User: What chemical problem does this site on a GFA family protein from Alphaproteobacteria pose for a nanobody?
The target is: MKGDLTGSCLCGAVRYTLRDGFRFRPYACHCTDCQTRTGSAFSEHMLFARQDLRIEGELDSGLYNQPSGAVSTIWGCARCKVRIFAESDQRDGFASLRCGTLDRSAEVVPAAHLWVSSKQAWLTLPDGVPALSEQPRT
The starting nanobody is: EVQLVESGGGQVETGGSLRLSCQASGSTFSDYDMAWFRQRPGKEREFVATISASDGSPTYGSSVKGRFTISRDNAKSTVYLQMNSLKPEDTAVYYCYAFTLLHDSWGQGTQVTVSS

Predicted complex (target, then binder):
Amino acid sequence: MKGDLTGSCLCGAVRYTLRDGFRFRPYACHCTDCQTRTGSAFSEHMLFARQDLRIEGELDSGLYNQPSGAVSTIWGCARCKVRIFAESDQRDGFASLRCGTLDRSAEVVPAAHLWVSSKQAWLTLPDGVPALSEQPRT
Amino acid sequence: EVQLVESGGGQVETGGSLRLSCQASGSTFSDYDMAWFRQRPGKEREFVATISASDGSPTYGSSVKGRFTISRDNAKSTVYLQMNSLKPEDTAVYYCYAFTLLHDSWGQGTQVTVSS
């Protein structure tokens, strides 16, 4: 995905622009924490440089202790609680976007699948896309 | 884990050119996306350019597009930044950055100074 991206929470109170710049390819996470957080089989994320995000509206935060020992700050809309992005204390200057909030979310194609050891069994992953048993250390 | 060493920095006059190099060691270079960031005096570190491991496609920051060219040579485990039409605003420490989903690493930086 190239160019400036835009997105919002569900209720419209939070809107953002992500400037074109440093981005890592999207990935899907199948860990049980992501299943719990989303109420779904997996979540989709894209790493980006935090300075490129401009965001309007009121956000709320929560803390999450990852299995790796990293502490994430989860940012979501204060009104509808839709998660927008997260930051990790172990990767300063970067953040992870919840790809489902993008206006162009239909264009998201995961370049890798993480934590497939807890992937729901009914899912069939695409051929030729890397599948990792656990999330790598950073 | 990859280790990165930048070189090619120095002093140059406005309008001049420099070529930065970043030599990687310790891991399979061809698996890494590579990037250049810079930190101008009194500013936060900012994105300059990146080049994809998968297809070699580049992306540039708006302030350098058209003037800078990123390239990579997988056989030499090296990424380059060709900097043309340099301006005083390009004065910064330039950092090489290598990344995958698994790992990332920063170089120690090389100083570029563009005089009036």
């Amino acid at each position: 995905m190239k160019g400036d991206l835009t997105g919002s929470c569900l209720c419209g109170a939070v809107r953002y622009t992500l400037r074109d710049g440093f981005r890592f390819r999207p990935y899907a996470c199948h860990c049980t924490d992501c299943q719990t957080r989303t109420g779904s089989a997996f979540s989709e994320h894209m790493l980006f440089a935090r300075q490129d995000l401009r965001i309007e509206g009121e956000l709320d935060s929560g803390l999450y202790n990852q299995p790796s020992g990293a502490v994430s700050t989860i940012w979501g809309c204060a009104r509808c609680k839709v998660r927008i992005f997260a930051e990790s204390d172990q990767r300063d200057g970067f953040a992870s976007l919840r790809c489902g909030t993008l206006d162009r979310s239909a264009e998201v194609v995961p370049a890798a699948h993480l934590w497939v050891s807890s992937k729901q069994a009914w899912l069939t992953l695409p051929d030729g896309v890397p599948a990792l048993s656990e999330q790598p250390r950073t | 884990e990859v280790q990165l060493v930048e070189s090619g920095g120095g002093q140059v006059e406005t309008g001049g050119s420099l070529r930065l190099s970043c030599q990687a060691s310790g891991s399979t270079f061809s698996d890494y996306d590579m990037a250049w960031f810079r930190q101008r005096p009194g500013k936060e570190r900012e994105f300059v350019a990146t080049i994809s491991a998968s297809d070699g496609s580049p992306t540039y920051g708006s302030s350098v597009k058209g003037r800078f060219t990123i390239s990579r040579d997988n056989a030499k485990s090296t990424v380059y930044l060709q900097m043309n039409s340099l301006k005083p605003e390009d004065t910064a420490v330039y950092y090489c950055y290598a990344f995958t989903l698994l790992h990332d690493s920063w170089g120690q930086g090389t100083q570029v100074t563009v005089s009036s």

Advisor: A binder has to cover exposed hydrophobic side chains, the target's F22, F24 and F94, while accommodating its charged R25 and R91. The starting nanobody sets F37, Y97 and F99 against the rings, and forms salt bridges from D33 to R25 and D104 to R91. Numbering is sequential along each chain, not an antibody scheme. None of these binders has been made or assayed, so all structures and binding effects are predictions.

User: What happens with S54R in CDR2 and H103T in CDR3?

Advisor: The pair comes out behind in the prediction. S54 only grazes the target's R25, and H103 its R91 and R137. The nanobody now sits differently, with R54 against the target's E134 and T103 hydrogen-bonded through backbone to its R25. Neither mutation can be blamed alone, and the start remains the working design.

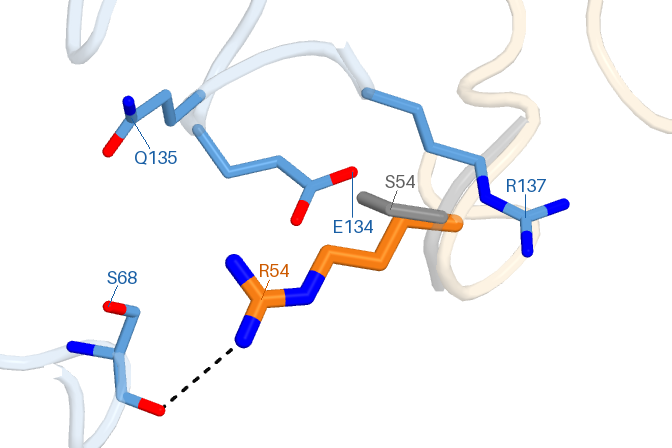
S54R near target S68, E134, Q135 and R137, with the old binder laid onto the new pose, the old side chain gray, the new orange and target residues blue. Here and below, any dashes link polar atoms that lie close in one sampled model; only those that persist from model to model count as bonds in the text.

User: And F99I with T100N, both in CDR3?

Advisor: Together they come out far ahead in the prediction and enter the working design. I99 keeps the contacts F99 has with the target's F22 and F24, while N100, like T100, just brushes F24. The binder's L101 trades the target's Y27 for P130. A smaller side chain at 99 may let the loop settle better, but this step cannot divide the credit.

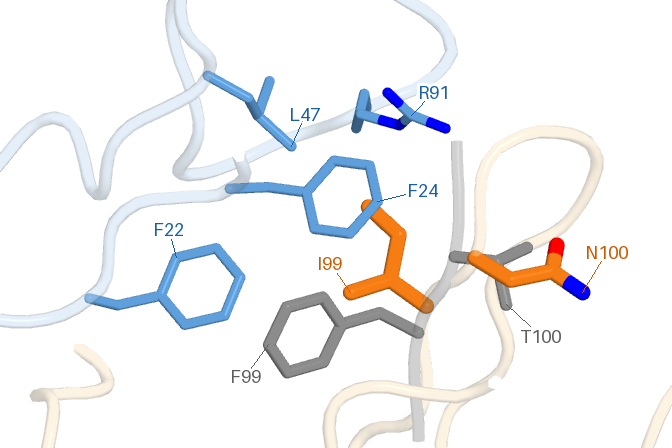
F99I and T100N with target F22, F24, L47 and R91.

User: How about T59Y in CDR2 with N100D?

Advisor: The prediction puts them far behind. T59 rests on the target's G21 and N100 skims its F24, but the variant has no reliable pose. Either the added bulk or the new charge could be responsible.

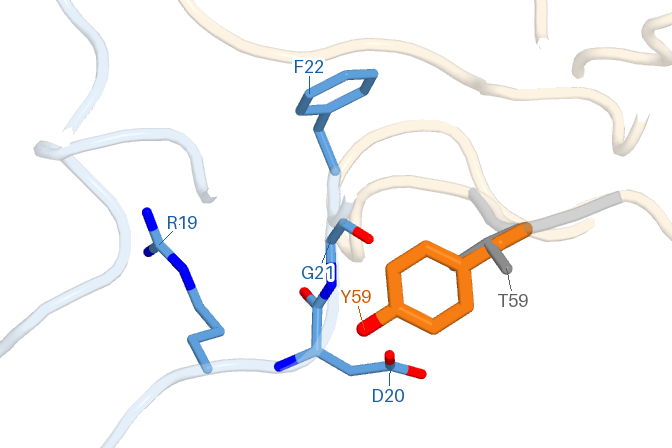
T59Y near target R19, D20, G21 and F22, with the variant laid onto the earlier design's pose.

User: What about A53Q in CDR2, plus the reversal I99F?

Advisor: This comes out well behind in the prediction. Q53, like alanine, hardly reaches the target's R25. F99 keeps the target's F24 but exchanges F22 for L47 and R91. The binder's L101 swings from P130 back to Y27, and its T59 leaves G21. The ring may displace the loop, though A53Q could contribute.

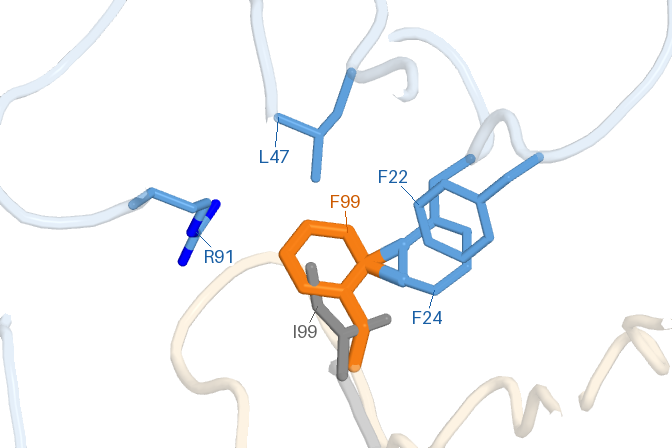
I99F with target F22, F24, L47 and R91.

User: What does N100L do alone?

Advisor: It falls far behind in the prediction. Asparagine's light touch on the target's F24 becomes leucine's light touch on P136. The binder's L101 loses F24, while its L102 gains Y27. Position 100 may therefore matter mainly by arranging its neighbors.

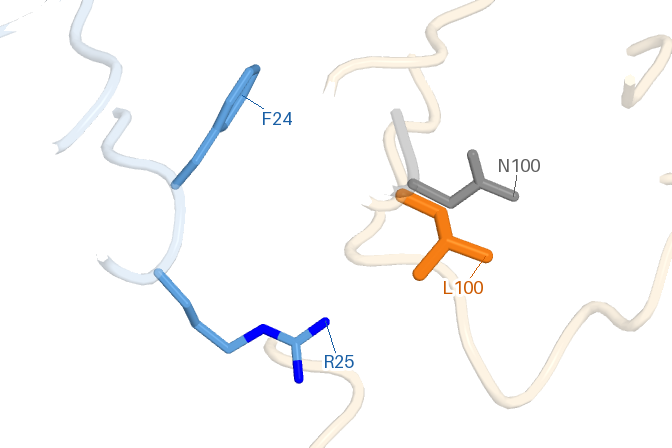
N100L with target F24 and R25.

User: And D31Q, in CDR1?

Advisor: It comes out far behind in the prediction. D31 has no lasting contact with the target, yet the variant finds no dependable pose. The contacts do not explain this.

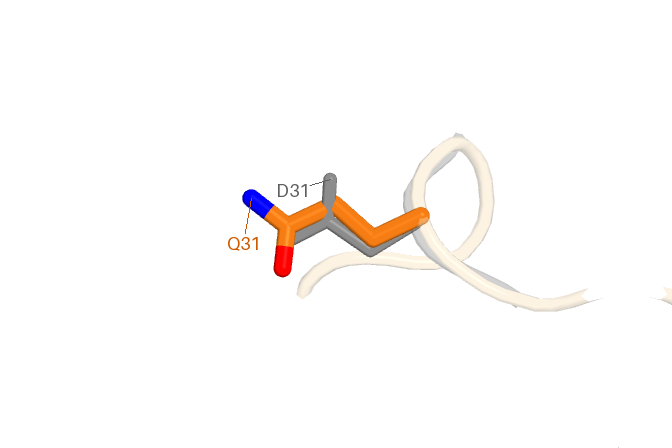
D31Q with the variant laid onto the earlier design's pose and no target residue close enough to draw.

User: Suppose T59I is paired with I99F?

Advisor: The predicted result is far behind the working design. T59 lies on the target's G21 and I99 on its F22 and F24, whereas the variant cannot be placed with confidence. The two effects cannot be separated.

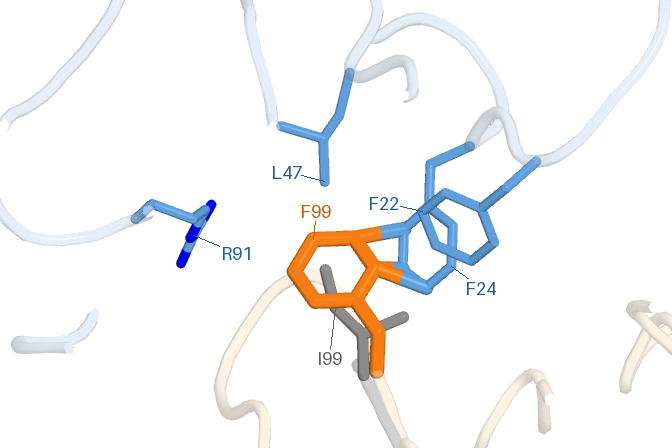
I99F with target F22, F24, L47 and R91.

User: What does D104Y do in CDR3?

Advisor: It comes out about level in the prediction, so D104 stays. The salt bridge to the target's R91 gives way to tyrosine packing against R91 and T138, with a hydrogen bond to the T138 backbone. These contacts plausibly compensate for the lost charge pair.

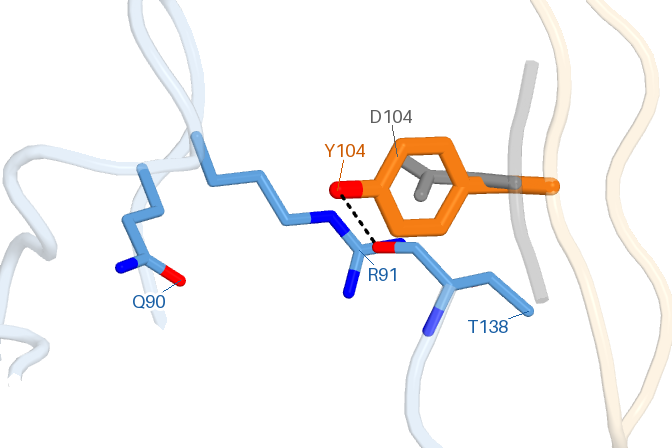
D104Y with target Q90, R91 and T138.

User: And tyrosine in CDR1, D31Y?

Advisor: That lands far behind in the prediction. As with glutamine, no trustworthy pose emerges. Aspartate may support the loop's shape or supply useful charge, but no steady contact shows how.

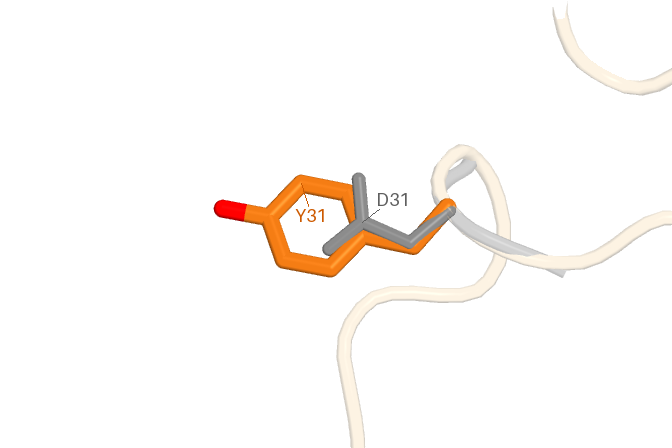
D31Y with the variant laid onto the earlier design's pose and no target residue near enough to show.

User: How does I99Y fare?

Advisor: It comes out behind by a wide margin in the prediction. Tyrosine keeps the target's F22 and F24 and adds L47 and R91, while the binder's L101 again moves from P130 to Y27. This single mutation suggests that a ring here disturbs the loop, despite touching more of the target.

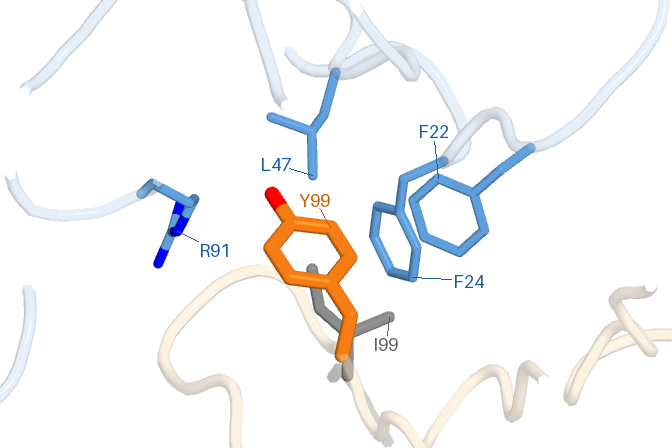
I99Y with target F22, F24, L47 and R91.

User: What about S54Q?

Advisor: It comes out ahead in the prediction and joins the working design. Serine scarcely reaches the target's R25, while glutamine packs against it. The longer, neutral side chain probably spans the gap without repelling the arginine.

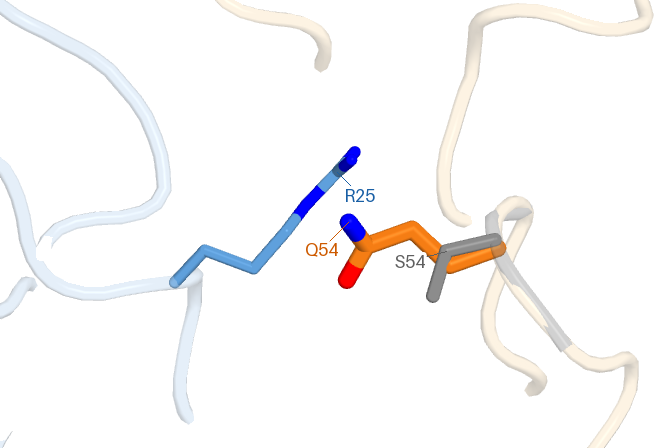
S54Q with target R25.

User: And L101F, in CDR3?

Advisor: The prediction places it ahead, and it is carried forward too. Leucine touches the target's F24, A112 and P130. Phenylalanine gives up P130 but keeps the other two and adds R25, Y27, A111 and L114, although the binder's H103 loses the target's R137. The broad ring seems to fill this largely hydrophobic patch more fully.

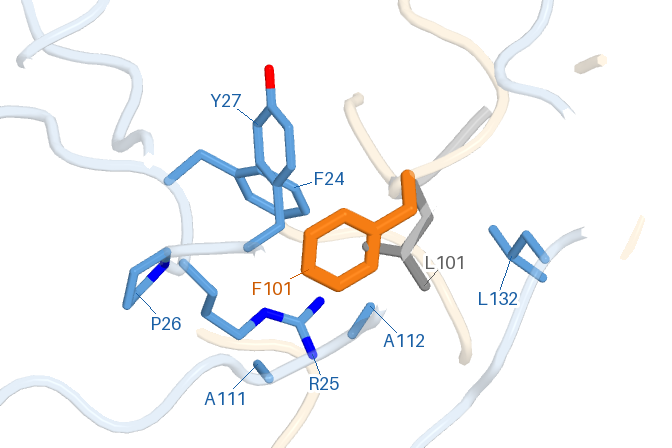
L101F with target F24, R25, P26, Y27, A111, A112 and L132.

User: What follows from D104P?

Advisor: It drops far behind in the prediction. The salt bridge to the target's R91 goes, and no convincing pose remains. Since tyrosine is tolerated here, proline's backbone constraint is a likelier cause than lost charge alone.

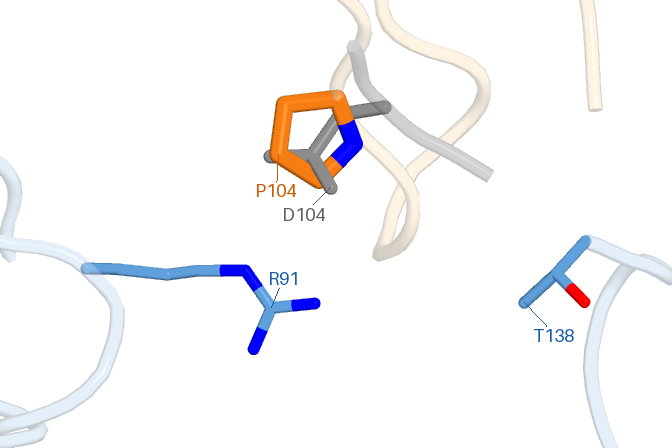
D104P with target R91 and T138.

User: How about L102V, in the same loop?

Advisor: The prediction is roughly a tie, and L102 stays. Leucine lies against the target's L132 and P136, valine against P136 only, so the L132 contact appears dispensable.

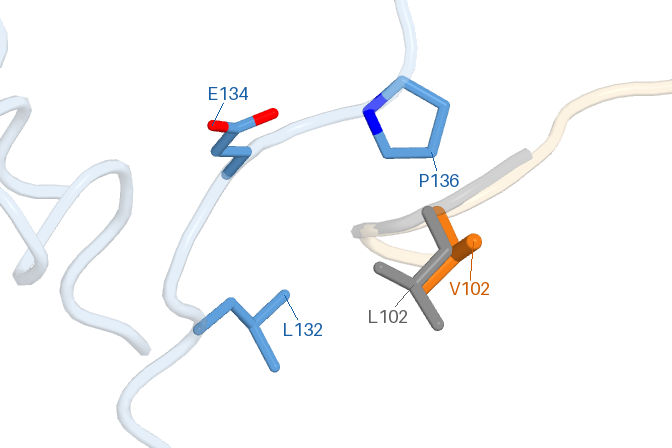
L102V with target L132, E134 and P136.

User: And F101I together with D104L?

Advisor: They come out a long way behind in the prediction. I101 holds the target's F24, A111 and A112 but loses R25, Y27 and L114. L104 rests on the target's T138 in place of the R91 salt bridge, and the binder's T59 gains D20. Either loss could matter.

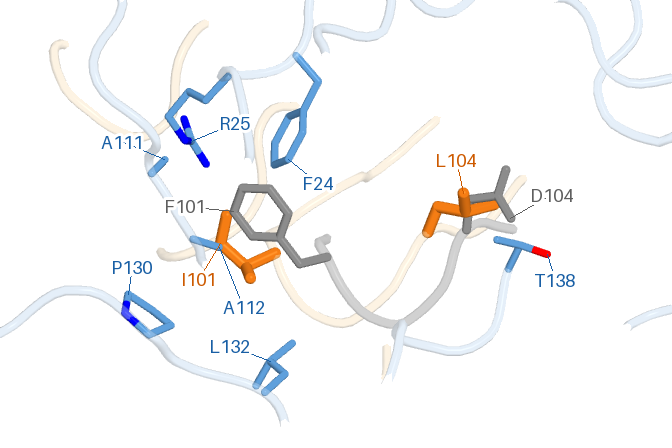
F101I and D104L with target F24, R25, A111, A112, P130, L132 and T138.

User: What does I99Y do now that Q54 and F101 are present?

Advisor: It again comes out far behind in the prediction. Both isoleucine and tyrosine pack against the target's F24 here, so the contacts leave the gap unexplained.

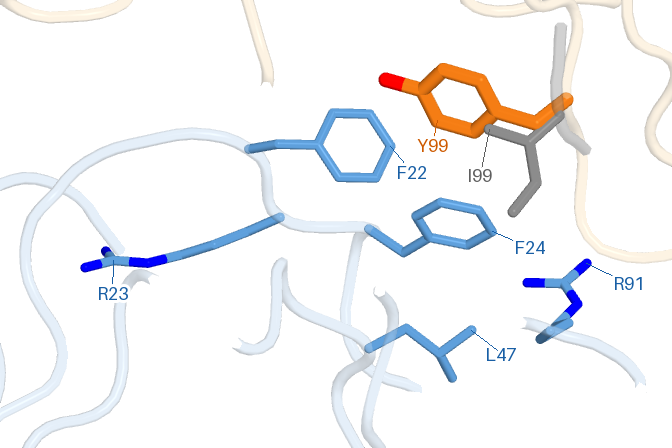
I99Y with target F22, R23, F24, L47 and R91.

User: Which design is best overall?

Advisor: The one carrying S54Q, F99I, T100N and L101F, which has a confidently modelled interface and comes out far ahead of the start in the prediction.
Its sequence is: EVQLVESGGGQVETGGSLRLSCQASGSTFSDYDMAWFRQRPGKEREFVATISAQDGSPTYGSSVKGRFTISRDNAKSTVYLQMNSLKPEDTAVYYCYAINFLHDSWGQGTQVTVSS

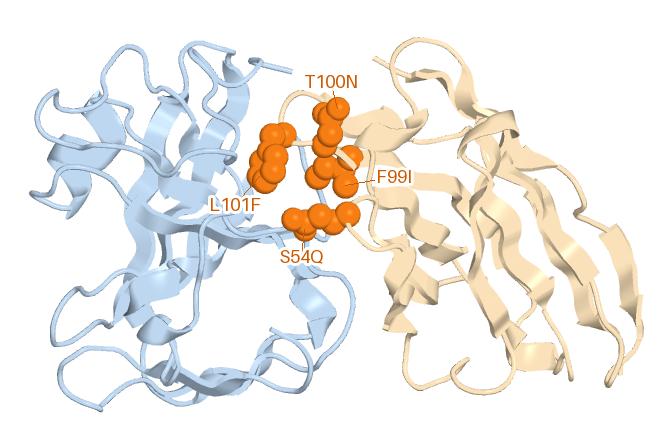
The whole final complex, with the target pale blue, the binder pale orange and side chains that differ from the start as orange spheres.

User: So what does this target want from a binder?

Advisor: The predictions favor hydrophobic cover with polar partners for the arginines. The binder's F37, F47, Y97 and W106, never varied here, together cover the target's F22 and F94, and its D33 pairs with R25. In CDR3, they favor compact isoleucine at 99 against the target's F24, asparagine at 100, and phenylalanine at 101 reaching Y27, A111, A112 and L114. Binder position 102 accepts leucine or valine against the target's P136, and 104 accepts aspartate or tyrosine against its R91. Glutamine is favored over serine at binder position 54, though its R25 contact is not evident in the final model.

The predictions argue against tyrosine at binder position 99, leucine at 100, proline at 104, and glutamine or tyrosine in place of D31. Phenylalanine at 99 and replacements for T59 are also suspect, but fare poorly only alongside other mutations.